User: The target is a Tol-Pal system-associated acyl-CoA thioesterase from Burkholderiales. The site spans β-strand, helix and neighbouring loops.

Target sequence: MTVVPPRSLRSLPPEGAAAPSGGRAAPGAFQLPVRVYWEDTDAGGIVFYANYLKFFERARTEWLRAAGVEQQRLREDTGLMFVVADTQLRYLAPARLDDLLTITVEPQPAGRASLAVRQRALRGDTLLAEGEIRIGCVRAQDLKPQRLPDTVQAAISAATTP

Starting minibinder: GPVSWAEVVELLLEVARGYPPDSAEAFLALAAEVRRRYGDQYDAEVEVPSPDPDVIRYVLRVRPLDDPQ

Backbone model:
Amino acid sequence: MTVVPPRSLRSLPPEGAAAPSGGRAAPGAFQLPVRVYWEDTDAGGIVFYANYLKFFERARTEWLRAAGVEQQRLREDTGLMFVVADTQLRYLAPARLDDLLTITVEPQPAGRASLAVRQRALRGDTLLAEGEIRIGCVRAQDLKPQRLPDTVQAAISAATTP
Amino acid sequence: GPVSWAEVVELLLEVARGYPPDSAEAFLALAAEVRRRYGDQYDAEVEVPSPDPDVIRYVLRVRPLDDPQ
């Protein structure tokens, strides 16, 4: 296999915009609609971009719930919890009051003690922000890394395959 | 005690409210304030790779120093 070098570093697309001109959720990715409310914005109706992190976290919570993983119940049954181990937010454009956003959750390869997701905030076909989040599975008592239970890993794998 | 990710996010929101949205100053302040207040438990970096609106404008990275692998 021959690797073709990039034409220039400046021409490499941003990771979140690997698709053509604009954004689009991957087919089959989990999606959560989020309406932008006044509480999410400054006085001019522009979303504080750090609120994308809250939108992403809400979407991850709903994604796990849809896969049958309720985080409080997991902690009660197994003593395990999820903690954010790495967050990278790529900001492209603002969202505004009354926008209806689609927040995606796109699972990525990860280790046996972690989850990794790419998340996008879209307004229609326009990509506004993208996050790459790695989430560690830890023992709540001492925060030591622990392997994901097989049932959790199976549930997440099933939810990510249409 | 340990600072949770939820507390870090609330700090980021608190700081962001003190700046115009969509400003480089806000992104730099986010990283600086995380390092100032929680720098014994978290690291934060901001990169401004391009002012071109068709390219990522800001990259904020926040991670715990004691990374739970």
């Amino acid at each position: 296999m021959t690797v073709v070098p990039p034409r220039s570093l400046r021409s490499l697309p941003p990771e979140g915009a690997a698709a053509p001109s604009g954004g689009r959720a991957a087919p089959g990715a989990f999606q959560l609609p989020v309406r932008v409310y006044w509480e999410d914005t400054d006085a001019g109706g522009i979303v504080f971009y750090a609120n994308y992190l809250k939108f992403f976290e809400r979407a991850r919570t709903e994604w796990l719930r849809a896969a049958g993983v309720e985080q409080q119940r997991l902690r009660e049954d197994t003593g395990l919890m999820f903690v954010v181990a790495d967050t990278q937010l790529r900001y492209l454009a603002p969202a505004r009051l009354d926008d209806l956003l689609t927040i995606t959750v796109e699972p990525q390869p990860a280790g046996r003690a972690s989850l990794a997701v790419r998340q996008r905030a879209l307004r229609g076909d326009t990509l506004l922000a993208e996050g790459e989040i790695r989430i560690g599975c830890v023992r709540a008592q001492d925060l030591k890394p622990q392997r994901l239970p097989d049932t959790v890993q199976a549930a997440i794998s099933a939810a990510t395959t249409p | 005690g340990p600072v949770s990710w939820a507390e870090v996010v609330e700090l980021l929101l608190e700081v962001a409210r003190g700046y115009p949205p969509d400003s480089a100053e806000a992104f730099l302040a986010l990283a600086a304030e995380v390092r100032r207040r929680y720098g014994d438990q978290y690291d934060a970096e901001v990169e401004v790779p391009s002012p071109d609106p068709d390219v990522i404008r800001y990259v904020l990275r926040v991670r715990p120093l004691d990374d739970p692998q």

How should I read the comparisons?

Expert: All structures and binding effects here are inferred by computation rather than measured. Each variant edits the binder and is compared with the running best, initially the starting design.

User: Binder loop residues D22 and Q69 have no assignable contacts, because the starting design has no reliable placement. Would D22L with Q69D strengthen its grip?

Expert: No, the predicted grip weakens, so both edits are dropped. The placement remains uncertain, leaving no contacts to explain why.

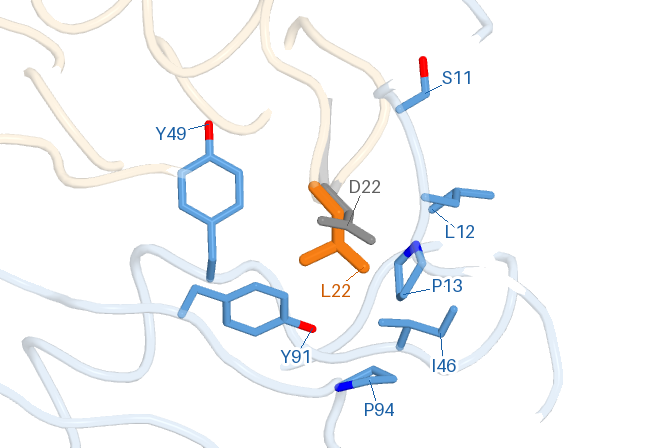
D22L near target I46, Y49, Y91 and P94, with the old binder laid onto the new pose, the old side chain gray, the new one orange and target residues blue. Throughout, dashed lines are the polar contacts of just the one model drawn; the discussion ignores those that don't recur across predictions.

User: E10, in the binder's first helix, likewise has no clear partner. If we introduce E10Q, should we expect improvement?

Expert: No, expect no meaningful change. There is still no dependable pose to interpret, and E10 stays.

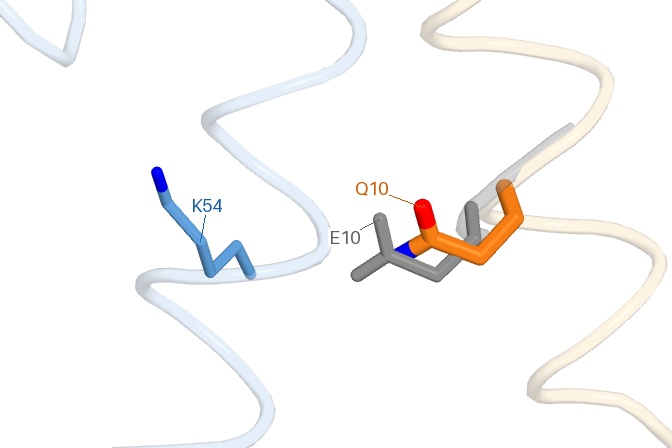
E10Q beside target K54.

User: P64 sits in the second strand of this unplaced binder. True or false: with P64R, it binds less well than the running best.

Expert: False; predicted binding is far better, and this becomes the running best. The binder now has a defined pose, with R64 resting against target A85 and their backbones hydrogen-bonded. Proline lacks an amide hydrogen and fits strands poorly, so removing it probably lets the binder and target strands pair.

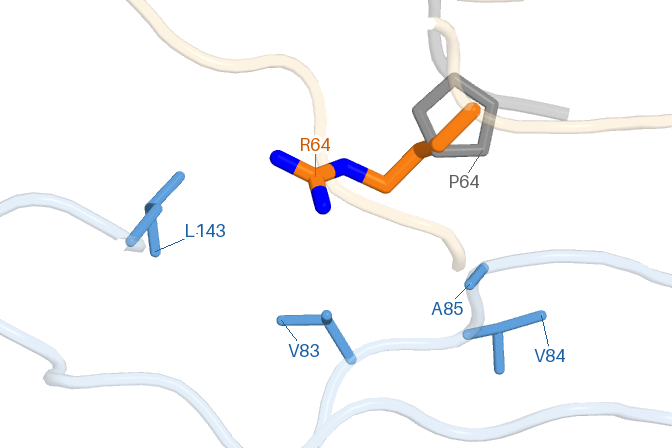
P64R with target V83, V84, A85 and L143.

User: In a binder loop, I56 lies against target R90 and L92, while R57 touches target L92 and bonds to the backbone of target Y91. Would I56A with R57L tighten the grip?

Expert: No, modelled binding stays roughly where it was, and neither is kept. A56 only grazes the target, while L57 retains the backbone bond and contacts target Y91 and L92. Either these side chains matter little or their effects cancel.

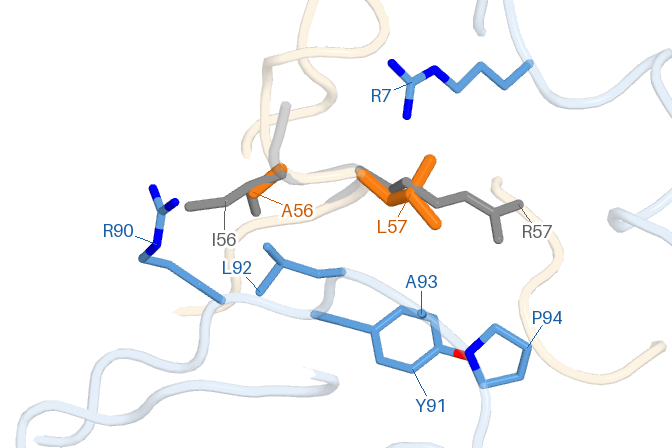
I56A and R57L near target R90, Y91 and L92.

User: On the binder's second strand, V59 contacts target Q88 and R90, and R64 pairs with target A85. Should we expect V59N with R64K to help?

Expert: No, expect a decline, so both are discarded. K64 preserves the contacts with target A85, but N59 loses target R90. Asparagine suits strands less than valine does, a plausible cause, though neither edit is tested alone.

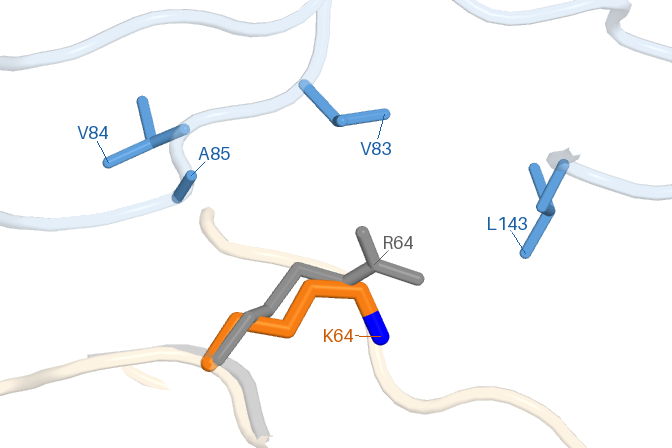
R64K with target V83, V84, A85 and L143.

User: F27, in the binder's second helix, meets target Y49 and Y91, and V59 still meets target Q88 and R90. True or false: F27L with V59E falls short of the running best.

Expert: True, it is predicted to bind less well and is set aside. L27 loses target Y91, while E59 forms a hydrogen bond to target Q88 and a salt bridge with target R90. These polar gains may not repay the loss of aromatic packing or of a strand-favoring valine.

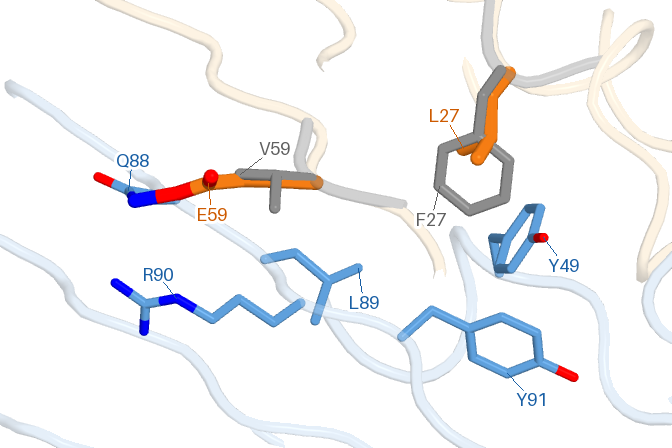
F27L and V59E among target Y49, Q88, R90 and Y91.

User: Binder strand residue R63 leans on target D86. Would R63K strengthen binding?

Expert: No, computed binding is about the same, and R63 remains. Lysine touches the same aspartate, suggesting that either long, positive side chain serves.

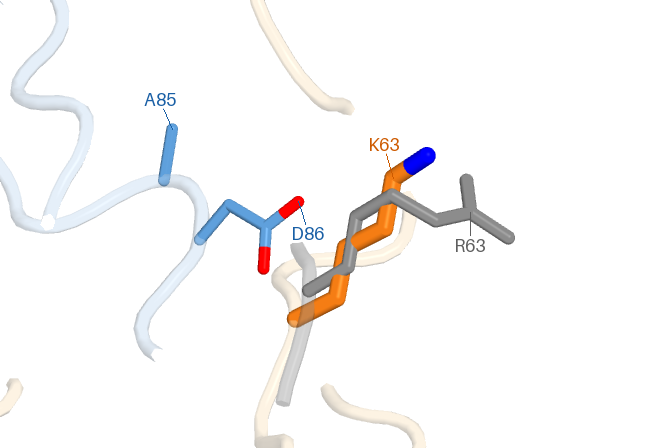
R63K beside target A85 and D86.

User: L30, in the binder's second helix, rests on target Y49. If we introduce L30F, should the binder improve?

Expert: No, expect little change, so it is not kept. F30 only brushes target Y49, while binder L12 gains target Y49 and A50 and binder L13 loses target N51. The packing seems redistributed without net benefit.

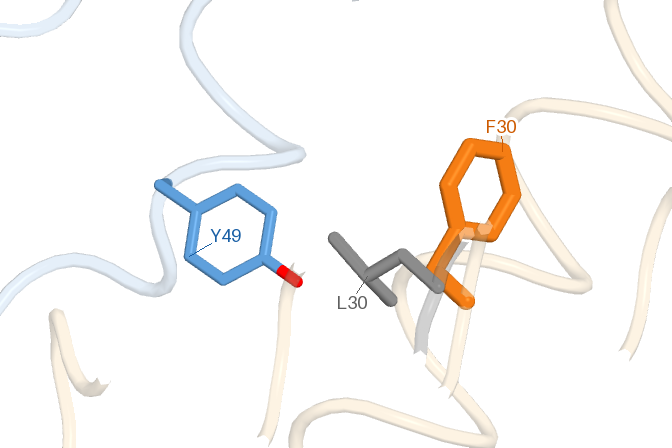
L30F beside target Y49.

User: A26, on that same helix, touches target Y49, whereas binder loop residue P53 has no consistent partner. True or false: A26F with P53V binds less well than the running best.

Expert: True, predicted binding falls, and both are dropped. F26 still meets target Y49, but despite gains elsewhere, binder D22, L30 and I56 each lose packing. The larger ring may crowd the helix, or the loop may miss proline's rigidity.

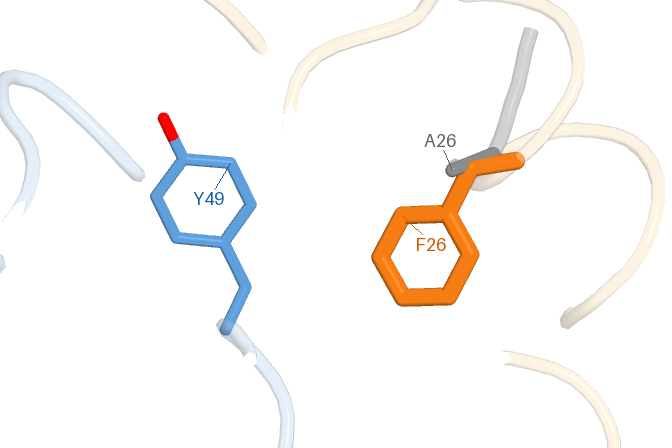
A26F beside target Y49.

User: Binder L30 contacts target Y49, and binder R57 meets target L92 and the backbone of target Y91. Would L30Y with R57D strengthen the grip?

Expert: Yes, it strengthens predicted binding, and both edits enter the running best. Y30 stays against target Y49. D57 gives up the backbone bond but keeps target L92 and forms a salt bridge with target R90, while binder L13 and A16 gain target F48. An opposite charge beside that arginine plausibly helps, although the credit cannot be divided.

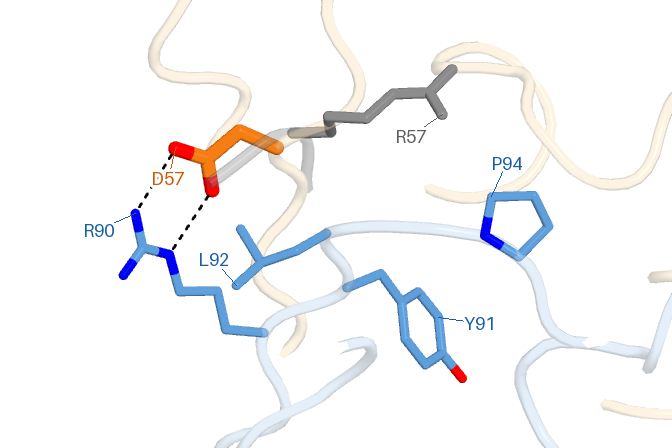
R57D near target R90, Y91, L92 and P94.

User: In the binder's first helix, W5 nestles against target L53, V84 and T87, and A16 touches target F48. Should we expect improvement from W5F with A16V?

Expert: No, expect a decline; the running best stands. F5 no longer reaches target L53. V16 adds target Y49, but binder R17 and Y30 lose their packing on target F48 and Y49, respectively. Phenylalanine may underfill the patch, or valine may displace its neighbours.

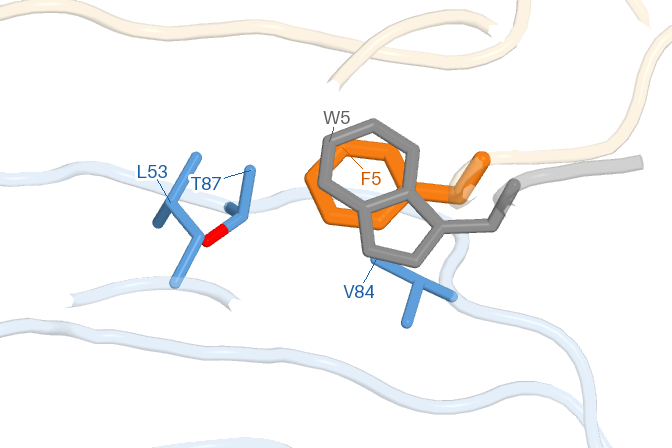
W5F with target L53, V84 and T87.

User: Binder loop residue D22 currently makes no lasting contact. True or false: D22L alone leaves binding weaker than in the running best.

Expert: False; it is predicted to bind about as well, and D22 stays. L22 reaches target Y91 and P94, but this extra hydrophobic contact apparently adds little.

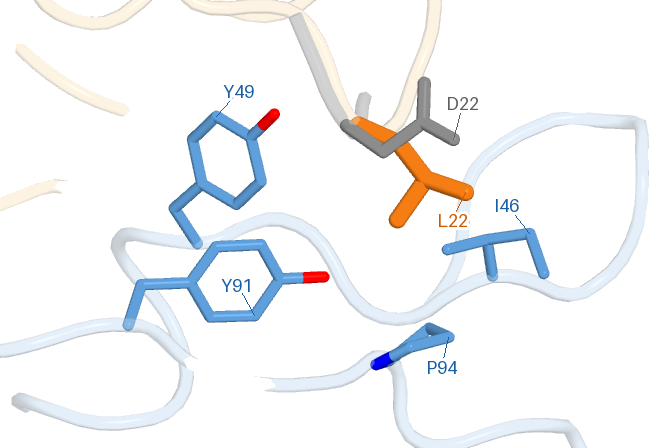
D22L near target I46, Y49, Y91 and P94.

User: P68, in the binder's tail, just grazes target P145. Would P68G improve the grip?

Expert: No, modelled binding hardly moves, and proline is retained. G68 has no stable contact, the pose shifts, and binder D67 loses its salt bridge with target R134. That bridge may therefore be dispensable.

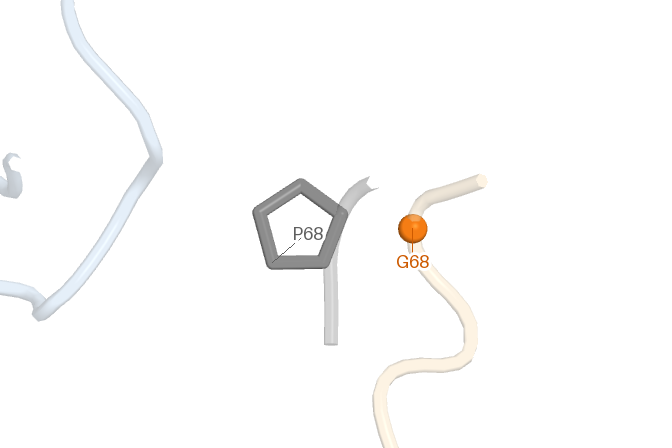
P68G, with the old binder laid onto the new pose and no target residue near enough to draw.

User: Binder loop residue P21 sits against target I46. If we introduce P21L, should we expect a better binder?

Expert: No, expect a large decline, so P21 stays. L21 touches target D42, I46 and F48, yet binder W5, A16 and Y30 lose target L53, F48 and Y49, respectively. Proline probably shapes the loop so that both helices can settle onto the target.

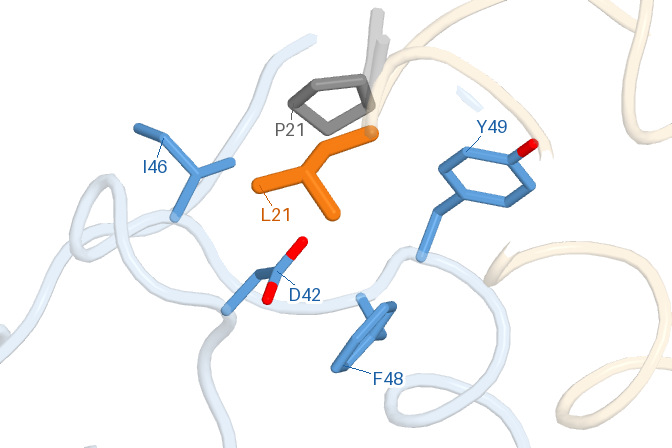
P21L among target D42, I46, F48 and Y49.

User: R17, in the binder's first helix, lies against target F48. True or false: with R17I, the binder no longer matches the running best.

Expert: True, computed binding is weaker, and R17 is kept. I17 finds no steady partner, suggesting that the short, branched side chain cannot reach the ring as arginine does.

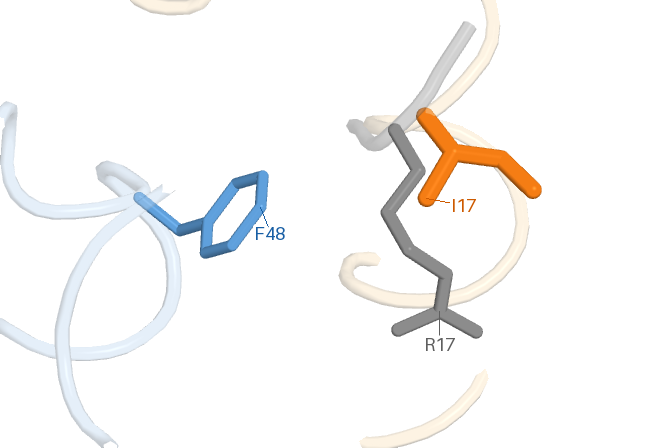
R17I beside target F48.

User: Binder W5 contacts target L53, V84 and T87, and binder strand residue Y58 shares a backbone hydrogen bond with target Y91. Would W5F with Y58E strengthen binding?

Expert: No, the predicted grip weakens sharply, and neither is kept. The binder can no longer be placed reliably. W5F retains a pose when paired with A16V, which casts suspicion on Y58E disturbing the strand, but that edit is not isolated.

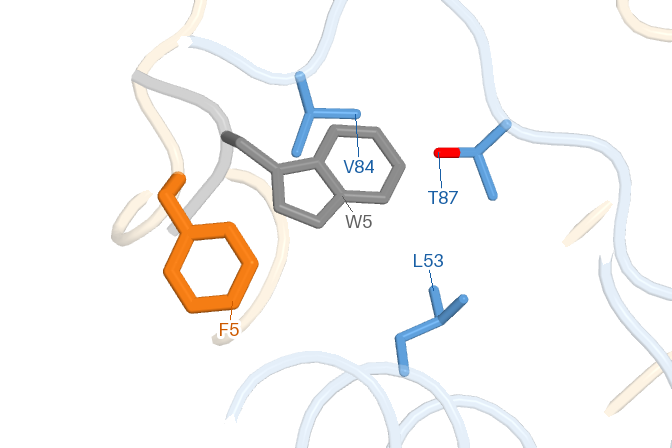
W5F near target L53, V84 and T87, with the variant laid onto the earlier design's pose.

User: Binder R64 touches target A85 and bonds to its backbone. Should we expect R64M to improve things?

Expert: No, expect a decline, so arginine stays. M64 keeps both interactions, and binder Q69 gains a hydrogen bond with target S114, so the contacts do not explain the result.

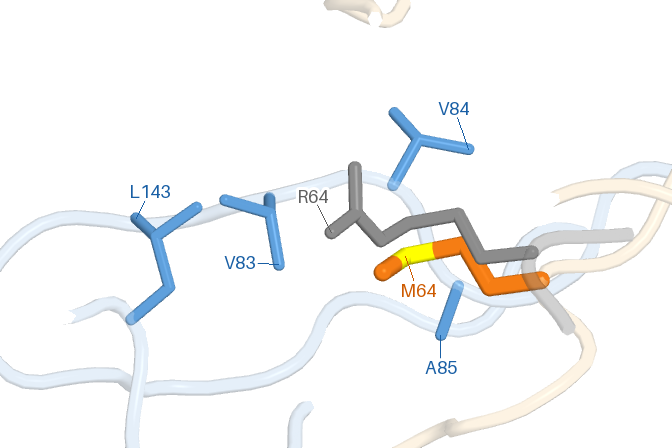
R64M with target V83, V84, A85 and L143.

User: Binder Y30 rests on target Y49, and D67 in the binder's tail forms a salt bridge with target R134. True or false: Y30G with D67V binds less well than the running best.

Expert: False; predicted binding is far better, and both edits are carried forward. V67 exchanges the salt bridge for packing against target V83 and A85. G30 scarcely meets target Y49, but binder A26 now contacts it, and binder P21 gains target D42 and F48 as binder A16 loses the latter. Valine likely suits the nonpolar patch, and glycine may let the helix settle closer; either could drive the gain.

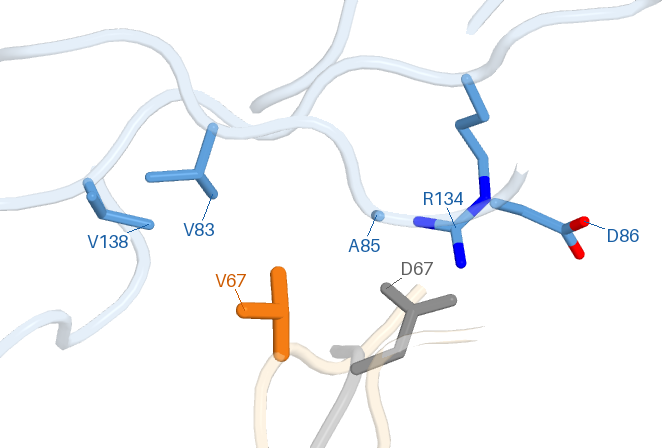
D67V near target V83, A85, R134 and V138.

User: Which design ranks best overall?

Expert: The one carrying L30G, R57D, P64R and D67V relative to the start. It is predicted to bind far better than the starting design, with a confidently modelled interface.

Its sequence: GPVSWAEVVELLLEVARGYPPDSAEAFLAGAAEVRRRYGDQYDAEVEVPSPDPDVIDYVLRVRRLDVPQ

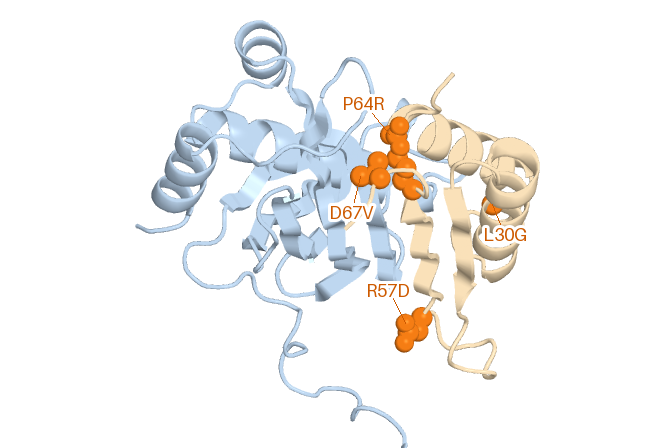
The whole final complex, with the target pale blue, the binder pale orange and side chains that differ from the start as orange spheres.

User: What does this target want from a binder?

Expert: The predictions favor an unbroken paired strand, with the backbones of binder Y58, L60, V62 and R64 bonded to target Y91, L89, T87 and A85. At binder position 64, arginine ranks above methionine and far above proline. Flanking the strand, they favor an acidic residue at 57 facing target R90 and a small hydrophobic one at 67 against target V83 and A85, though each arrives with a second edit.

Elsewhere, the favored binder has a large aromatic, W5, on target L53, V84 and T87, a long side chain, R17, on target F48, and a rigid P21 by target I46. Its small A26 and aromatic F27 cover target Y49, and position 30 needs no bulk.

The predictions argue against proline at binder position 64, leucine at 21 and isoleucine at 17. Less certainly, since the edits come in pairs, they disfavor shrinking W5 or F27, enlarging A16 or A26, and making Y58 or V59 more polar. Added local contact seems worth little when it costs packing elsewhere.